Scientist: What is the target, and where does the minibinder sit?

Colleague: It is an RNA-binding protein from an Alphaproteobacteria bacterium. The site is mostly strands and loops, with many basic side chains and some hydrophobic ones. Every structure and outcome here is a computed prediction, not a laboratory measurement.

Scientist: The target sequence is: MHRKNGAGIFHRHGRTSILPANKQSEARTPERRCIVSGEILPRDALIRFVVSPEGQLVFDVAEKLPGRGLWVRADAASLRQAIAKNSFARAARQKIELPEQLLEDVARQLAQRCIDLLGLARKSGAVAFGRAKVETQIKQGRTLLLICATEAGKDGKQTLHRLARALNPAVQSIDWLHSSELGLAFGAENVIHASVTQGRLADQILNAAMRLSAFRGEIHP

The starting binder, our first template, is: MFDFDDDDDDDDDTNILFRRIRRLLRRALADGSEPGQALYKILWDIFARAVQSGDYAALEELQ

Predicted structure:
Amino acid sequence: MHRKNGAGIFHRHGRTSILPANKQSEARTPERRCIVSGEILPRDALIRFVVSPEGQLVFDVAEKLPGRGLWVRADAASLRQAIAKNSFARAARQKIELPEQLLEDVARQLAQRCIDLLGLARKSGAVAFGRAKVETQIKQGRTLLLICATEAGKDGKQTLHRLARALNPAVQSIDWLHSSELGLAFGAENVIHASVTQGRLADQILNAAMRLSAFRGEIHP
Amino acid sequence: MFDFDDDDDDDDDTNILFRRIRRLLRRALADGSEPGQALYKILWDIFARAVQSGDYAALEELQ
Repeated sequence: MHRKNGAGIFHRHGRTSILPANKQSEARTPERRCIVSGEILPRDALIRFVVSPEGQLVFDVAEKLPGRGLWVRADAASLRQAIAKNSFARAARQKIELPEQLLEDVARQLAQRCIDLLGLARKSGAVAFGRAKVETQIKQGRTLLLICATEAGKDGKQTLHRLARALNPAVQSIDWLHSSELGLAFGAENVIHASVTQGRLADQILNAAMRLSAFRGEIHP
Repeated sequence: MFDFDDDDDDDDDTNILFRRIRRLLRRALADGSEPGQALYKILWDIFARAVQSGDYAALEELQ
């Protein structure tokens, strides 16, 4: 099961499947081996890289690029180890050109992925943003994902999360995006609170945001 | 060696386009000739740009 620490959500794939009676085994839990630790982890606890035909390391944030996946546990420490130990070249069995600031590039791309998904959710009518509109949507009982900016006060985050869980116990919460990033997603200045009601997009946003949190130092035991 | 790691999750319209482009990539790679390798690199770059940007217009033109 997943544990929530602070305002973040920790998603663990130690269980085997994703069906109603617990995790069902016929719905495969996709797992991959981390090239640094050798640890086999659920796919959503990892980040994917591929090597371009020209030998450049490319972060595959959407997990769609062709080529052999080079998987790293989704946190800054593991990526630093991969760089320091030359793990990408060893795993790919070829010389690889790395970006100069790979760690920062990964974090930036994960944040941009969140922004893009939030923008799609807004265009589909699945987003409310602003405290009053978010509270109204929560009270209707359909909120699947609650989003608070990193700048939001801890008491405000907890109060809003408790309200959302009282009305929908399955709600998930994230707080790893800056208010300016939420603003970019929604075409507004700074956004402190947002909520999402469409399940597929909420899952995609949550997945990207959980990975982002591991790179912004929001790692919880 | 190529490995496509996406056998359990699909987007609706994007998935159909991705499957077609991945099939073209496999055929170009399997060809092994210099023209096939050149085509593979071109298709790979187009696909990578689309996936990273979310703008699939160039991929749609290949159909």

What comes of editing it with Asp3→Glu, Leu25→Met and Gln52→Arg?

Colleague: The predicted effect is positive, so this becomes the template. Asp3 only grazes the target, whereas the longer Glu3 forms a salt bridge with target Arg68. Met25 keeps the contact with target Pro66, and Arg52 finds no steady partner. The binder also shifts, so the bridge is just one possible cause.

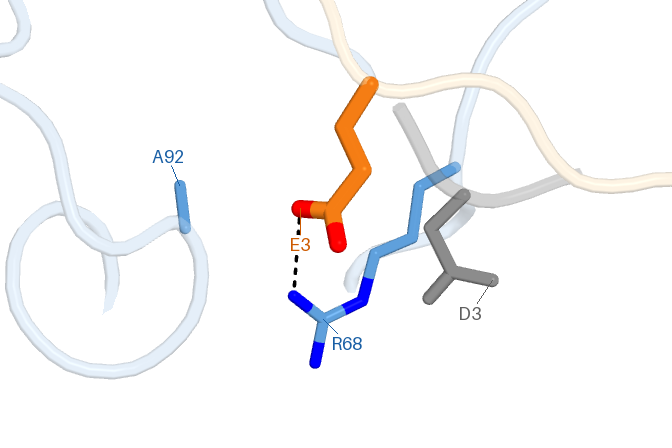
Asp3→Glu near target Arg68 and Ala92, the old binder overlaid on the new pose, with the old side chain gray, the new orange and target residues blue. In every panel, a dashed line is a polar contact in that particular model; the description keeps to bonds found in a majority of the models.

Scientist: What about Arg22→Glu, Tyr40→Gln and Ala48→Gly?

Colleague: They are expected to hurt badly, and the template stays. In the template's first helix, Arg22 hydrogen-bonds to the backbone of target Lys64; in its second, Tyr40 rests against target Pro53. The variant cannot be placed reliably, so its contacts are unknown.

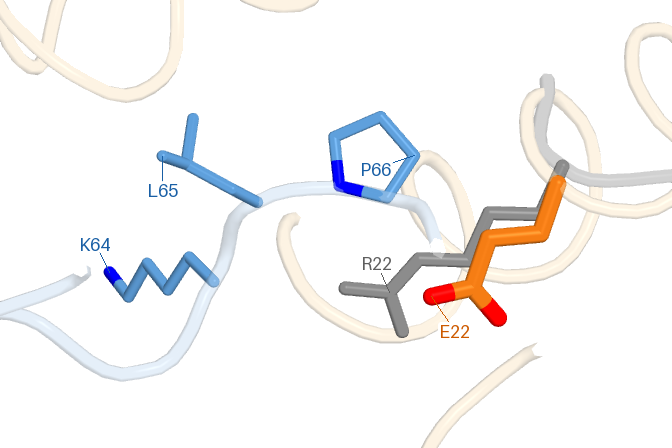
Arg22→Glu overlaid on the earlier pose, beside target Lys64, Leu65 and Pro66.

Scientist: And Glu3→Asp, Asp10→Tyr, Tyr40→His and Lys41→Ala?

Colleague: The predicted effect is strongly negative, so none is kept. They shorten the acid that reaches target Arg68 and alter two side chains touching target Pro53, while Asp10 has no steady contact to lose. Without a trustworthy pose, the cause stays open.

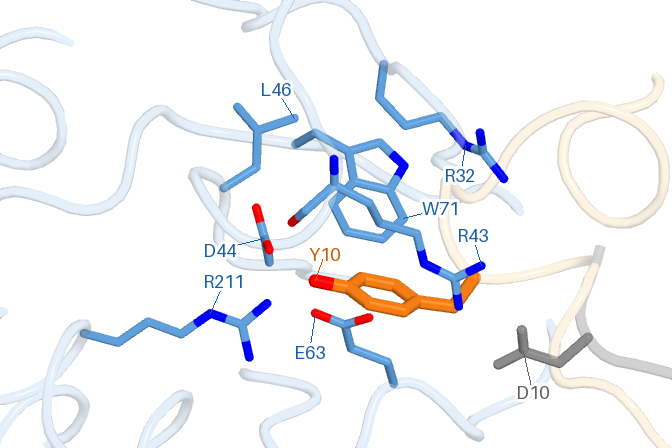
Asp10→Tyr overlaid on the earlier pose, with target residues including Arg32, Arg43 and Trp71.

Scientist: How do Met1→Arg and Trp44→Ser fare?

Colleague: This pair is expected to hurt greatly and is dropped. Met1 hardly meets the target, but Trp44, in the second helix, lies against target Ser52, Pro53 and Pro66 and hydrogen-bonds to the Pro66 backbone. Losing that large ring plausibly explains why no dependable pose emerges.

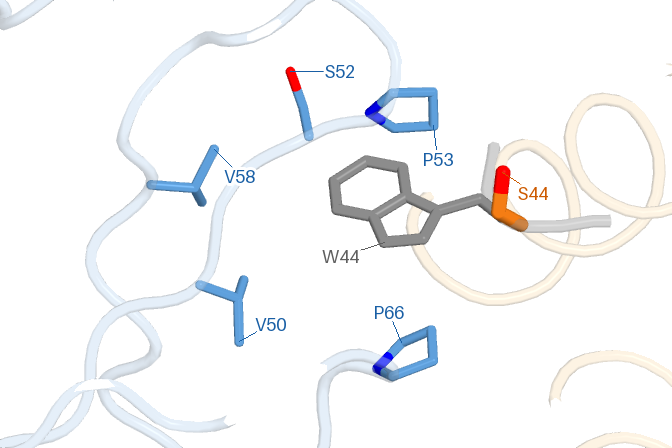
Trp44→Ser overlaid on the earlier pose, among target Val50, Ser52, Pro53, Val58 and Pro66.

Scientist: What do Phe4→Met and Asp45→Arg do?

Colleague: They are expected to help, and both enter the template. Asp45 sits near target Glu54, like charge against like, whereas Arg45 forms a salt bridge with it. Met4 still touches target Pro66. Turning repulsion into attraction is the likely benefit, though this round does not isolate it.

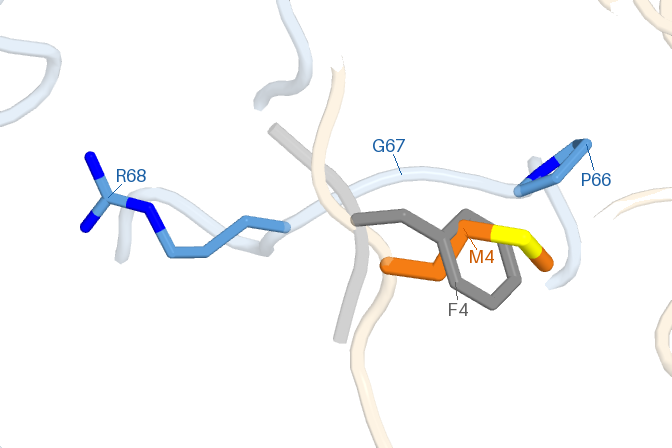
Phe4→Met beside target Pro66, Gly67 and Arg68.

Scientist: Next, Asp5→Ile, Phe18→Met, Met25→Leu and Arg45→Gln?

Colleague: A large negative effect is predicted, leaving the template unchanged. Ile5 loses the aspartate's salt bridge to target Arg48 and its hydrogen bonds to target Gly67 and Gly69. Met18 lets go of target Lys64, and Gln45 offers target Glu54 only a hydrogen bond. Leu25 still meets target Pro66. Several losses may add up.

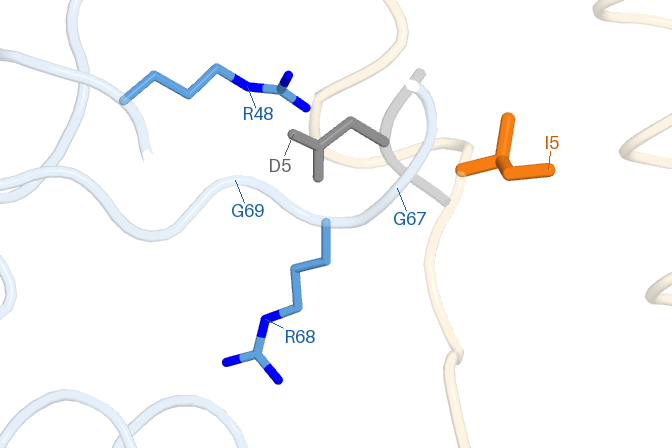
Asp5→Ile beside target Arg48, Gly67, Arg68 and Gly69.

Scientist: What about Asp8→Ala, Thr14→Leu and Tyr40→Phe?

Colleague: They are expected to hurt considerably and are not kept. Ala8 gains contact with target Lys64 and Phe40 with target Pro53, while Leu14 has no steady partner. Those contacts don't explain the result. Changes elsewhere might: binder Trp44 loses its packing against target Pro66, and binder Asp5 its backbone bond to target Gly67.

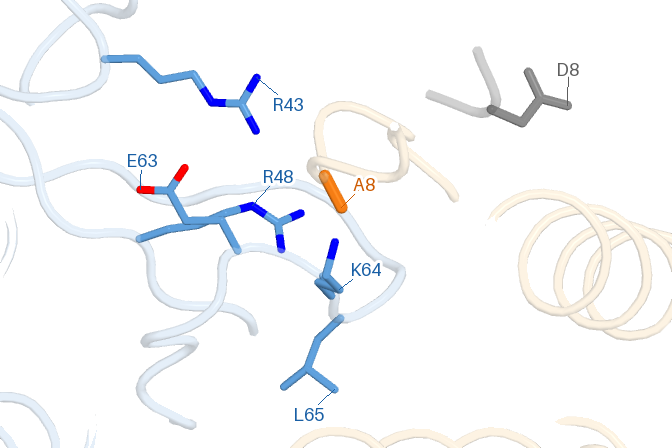
Asp8→Ala, the old binder overlaid on the new pose, with target residues including Arg48 and Lys64.

Scientist: And Met4→Ser with Trp44→Thr?

Colleague: The predicted effect is sharply negative, so the template stands. Both original side chains lean on target Pro66, and the variant has no reliable placement. Small polar replacements probably cannot cover that surface.

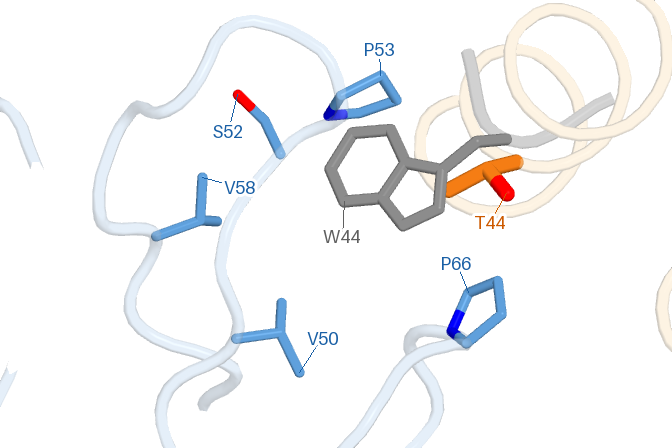
Trp44→Thr overlaid on the earlier pose, among target Val50, Ser52, Pro53, Val58 and Pro66.

Scientist: This round brings Phe18→Leu, Ile21→Val, Arg22→Lys and Ala48→Phe. What happens?

Colleague: Together they are expected to help, and all are carried forward. Ala48 only brushes target Leu65, whereas Phe48 presses against both it and target Val58, plausibly covering a hydrophobic patch better. Leu18 and Lys22 preserve the contacts with target Lys64, and Lys22 adds target Pro66. Val21 makes no steady contact. The pose shifts too, and no single edit can take the credit.

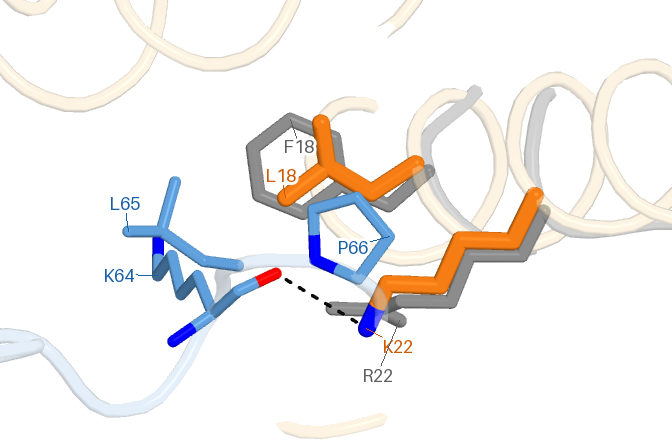
Arg22→Lys and Phe18→Leu beside target Lys64, Leu65 and Pro66.

Scientist: What does Phe2→Tyr do alone?

Colleague: The predicted effect is about neutral, and the template keeps Phe2. The binder moves, but neither ring holds a steady target contact here, so the added hydroxyl seems to offer little.

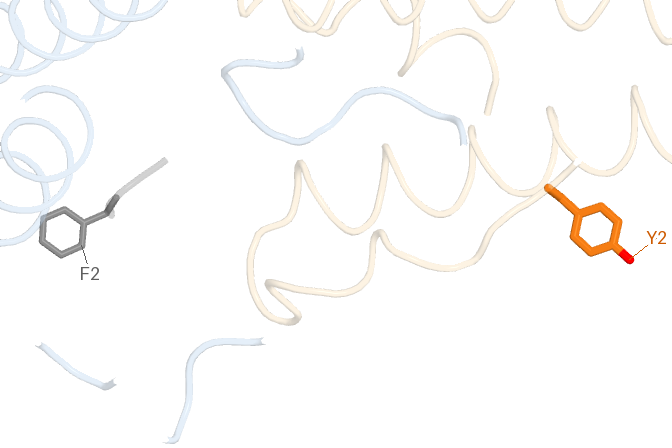
Phe2→Tyr, the old binder overlaid on the new pose, with no target residue close enough to draw.

Scientist: And Phe47→Ser?

Colleague: It is expected to help and joins the template. Phe47, in the second helix, touches target Leu65 and Pro66; serine keeps only Pro66. Elsewhere, binder Phe2 gains target Pro53, binder Glu3 bridges to target Arg93, and binder Asp5 regains its backbone bond to target Gly67. Removing bulk may let the binder's N-terminal loop settle better.

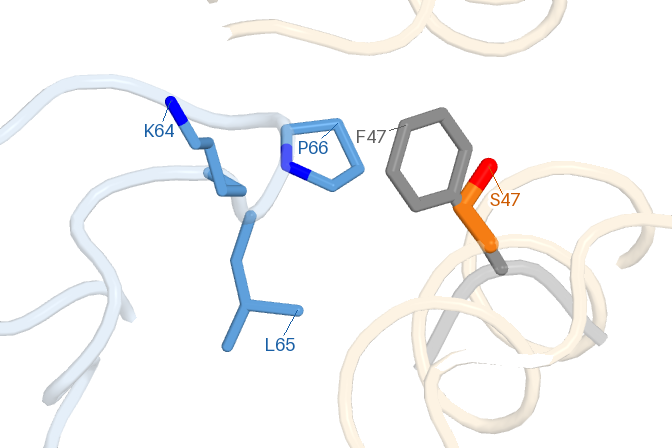
Phe47→Ser beside target Lys64, Leu65 and Pro66.

Scientist: How about Thr14→Leu by itself?

Colleague: Its predicted effect is negative, so threonine stays. In this template, Thr14 hydrogen-bonds to target Lys64, while leucine, lacking a hydroxyl, merely lies against it. The pose shifts, and binder Asp9 and Asp11 lose salt bridges to target Arg32 and Lys64, respectively. Threonine may help position this acidic loop.

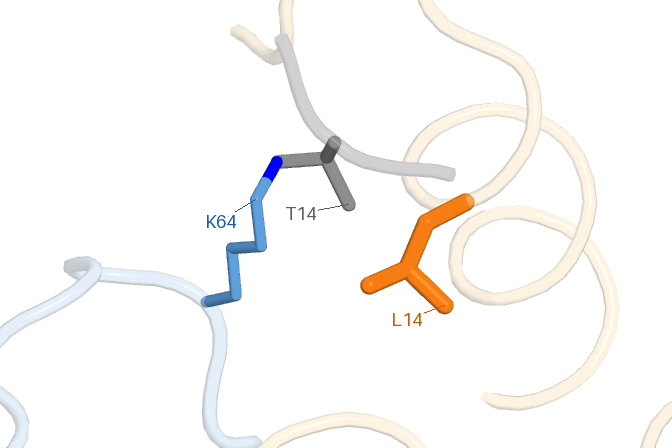
Thr14→Leu near target Lys64, the old binder overlaid on the new pose.

Scientist: What follows from Asp5→Asn, Asp13→Glu, Arg45→Leu and Ser47→Ala?

Colleague: The set is expected to hurt and is discarded. The first three edits lose salt bridges to target Arg48, Arg200 and Glu54, respectively, while Ala47 still touches target Pro66. Binder Glu3 also loses its bridges as the pose shifts. Poorer charge pairing is a reasonable explanation.

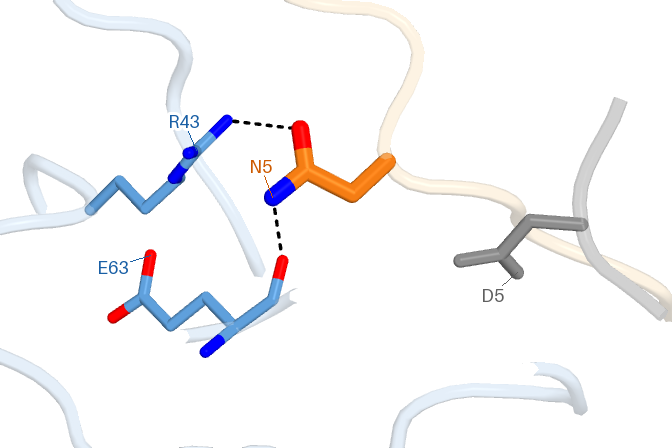
Asp5→Asn, the old binder overlaid on the new pose, with target Arg43 and Glu63.

Scientist: And Leu18→Val, Met25→Gln and Arg45→His?

Colleague: Here the predicted effect is very negative, and the template holds. The shorter Val18 scarcely reaches target Lys64, Gln25 puts a polar side chain against target Pro66, and His45 trades the salt bridge with target Glu54 for a hydrogen bond. Binder Glu3 also loses its bonds to target Arg68. Any of these could contribute.

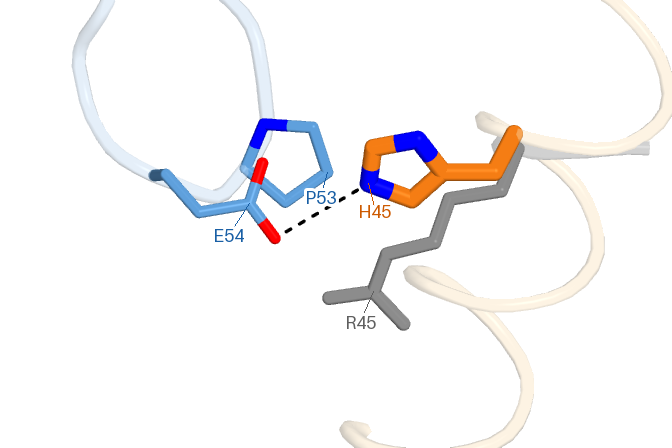
Arg45→His beside target Pro53 and Glu54.

Scientist: What about Asp5→Asn alone?

Colleague: That edit is expected to hurt, so Asp5 remains. Asparagine is similar in size but neutral. It loses the bridge to target Arg48 and the hydrogen bonds to the target backbone, only skimming target Gly67 and Arg68. Binder Asp8 takes over the bridge, apparently without making up the loss, which suggests the charge's placement matters.

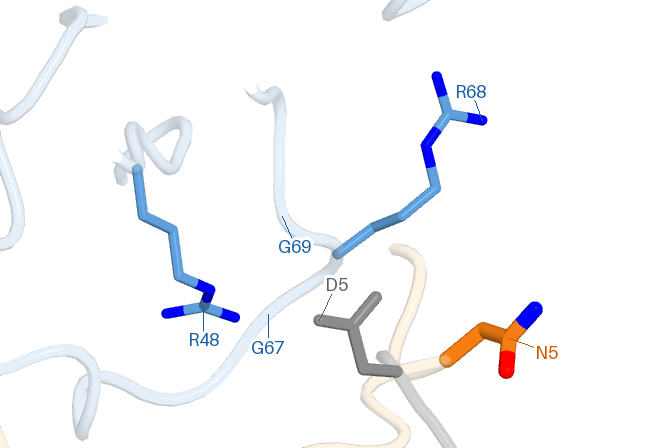
Asp5→Asn beside target Arg48, Gly67, Arg68 and Gly69.

Scientist: And Glu3→Val with Lys41→Leu?

Colleague: They are expected to hurt severely, and neither is kept. Leu41 maintains contact with target Pro53, but Val3 gives up the salt bridges to target Arg68 and Arg93 and the backbone bond to Arg68. Binder Asp5 also loses its bridge to target Arg48. The contacts point to position 3, though it is not isolated.

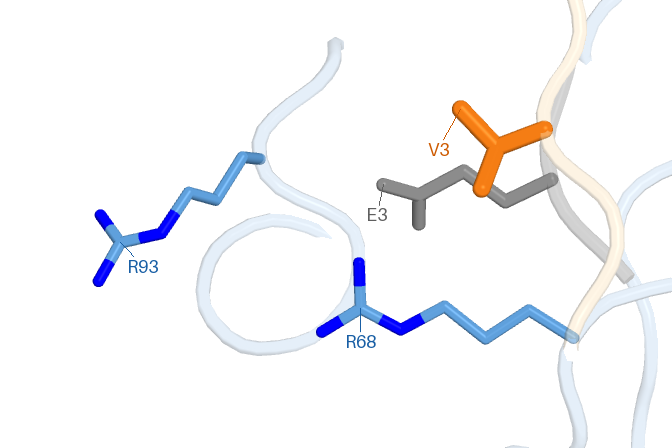
Glu3→Val beside target Arg68 and Arg93.

Scientist: Which design comes out best overall?

Colleague: The template carrying Asp3→Glu, Phe4→Met, Phe18→Leu, Ile21→Val, Arg22→Lys, Leu25→Met, Asp45→Arg, Phe47→Ser, Ala48→Phe and Gln52→Arg. It is predicted to be far better than the start, with a confidently modelled interface.

Its sequence is: MFEMDDDDDDDDDTNILLRRVKRLMRRALADGSEPGQALYKILWRISFRAVRSGDYAALEELQ

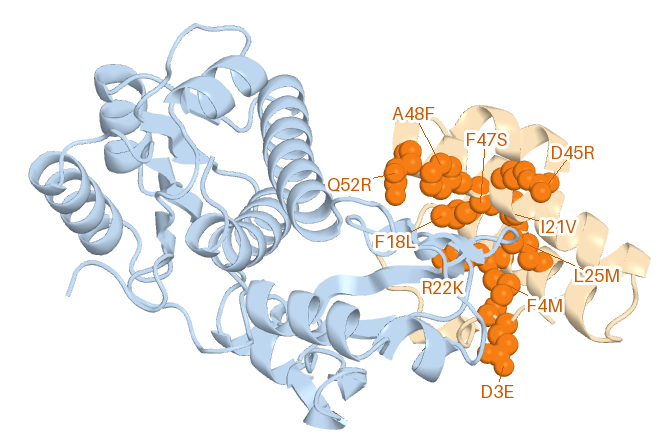
The final complex, with the target pale blue, the binder pale orange and side chains that differ from the start as orange spheres.

Scientist: So what does this target want from a binder?

Colleague: The predictions favor an acidic loop along the target's basic residues: binder Glu3 facing target Arg68 and Arg93, binder Asp5 facing target Arg48, and binder Thr14 hydrogen-bonding to target Lys64. Binder Asp9, Asp11 and Asp13 add further salt bridges.

On the binder's helices, they favor a large aromatic, Trp44, against target Pro53 and Pro66, hydrophobic Phe48 over target Val58 and Leu65, and positive Arg45 opposite target Glu54. Binder Leu18, Lys22 and Met25 line the target loop from Lys64 to Pro66. These preferences, like that for Glu3, are inferred from grouped edits.

Single edits argue against neutralizing binder Asp5, putting leucine at 14 or keeping bulky phenylalanine at 47, where serine fares better. Grouped edits also warn against shrinking Trp44 or removing the charge of Glu3 or Arg45.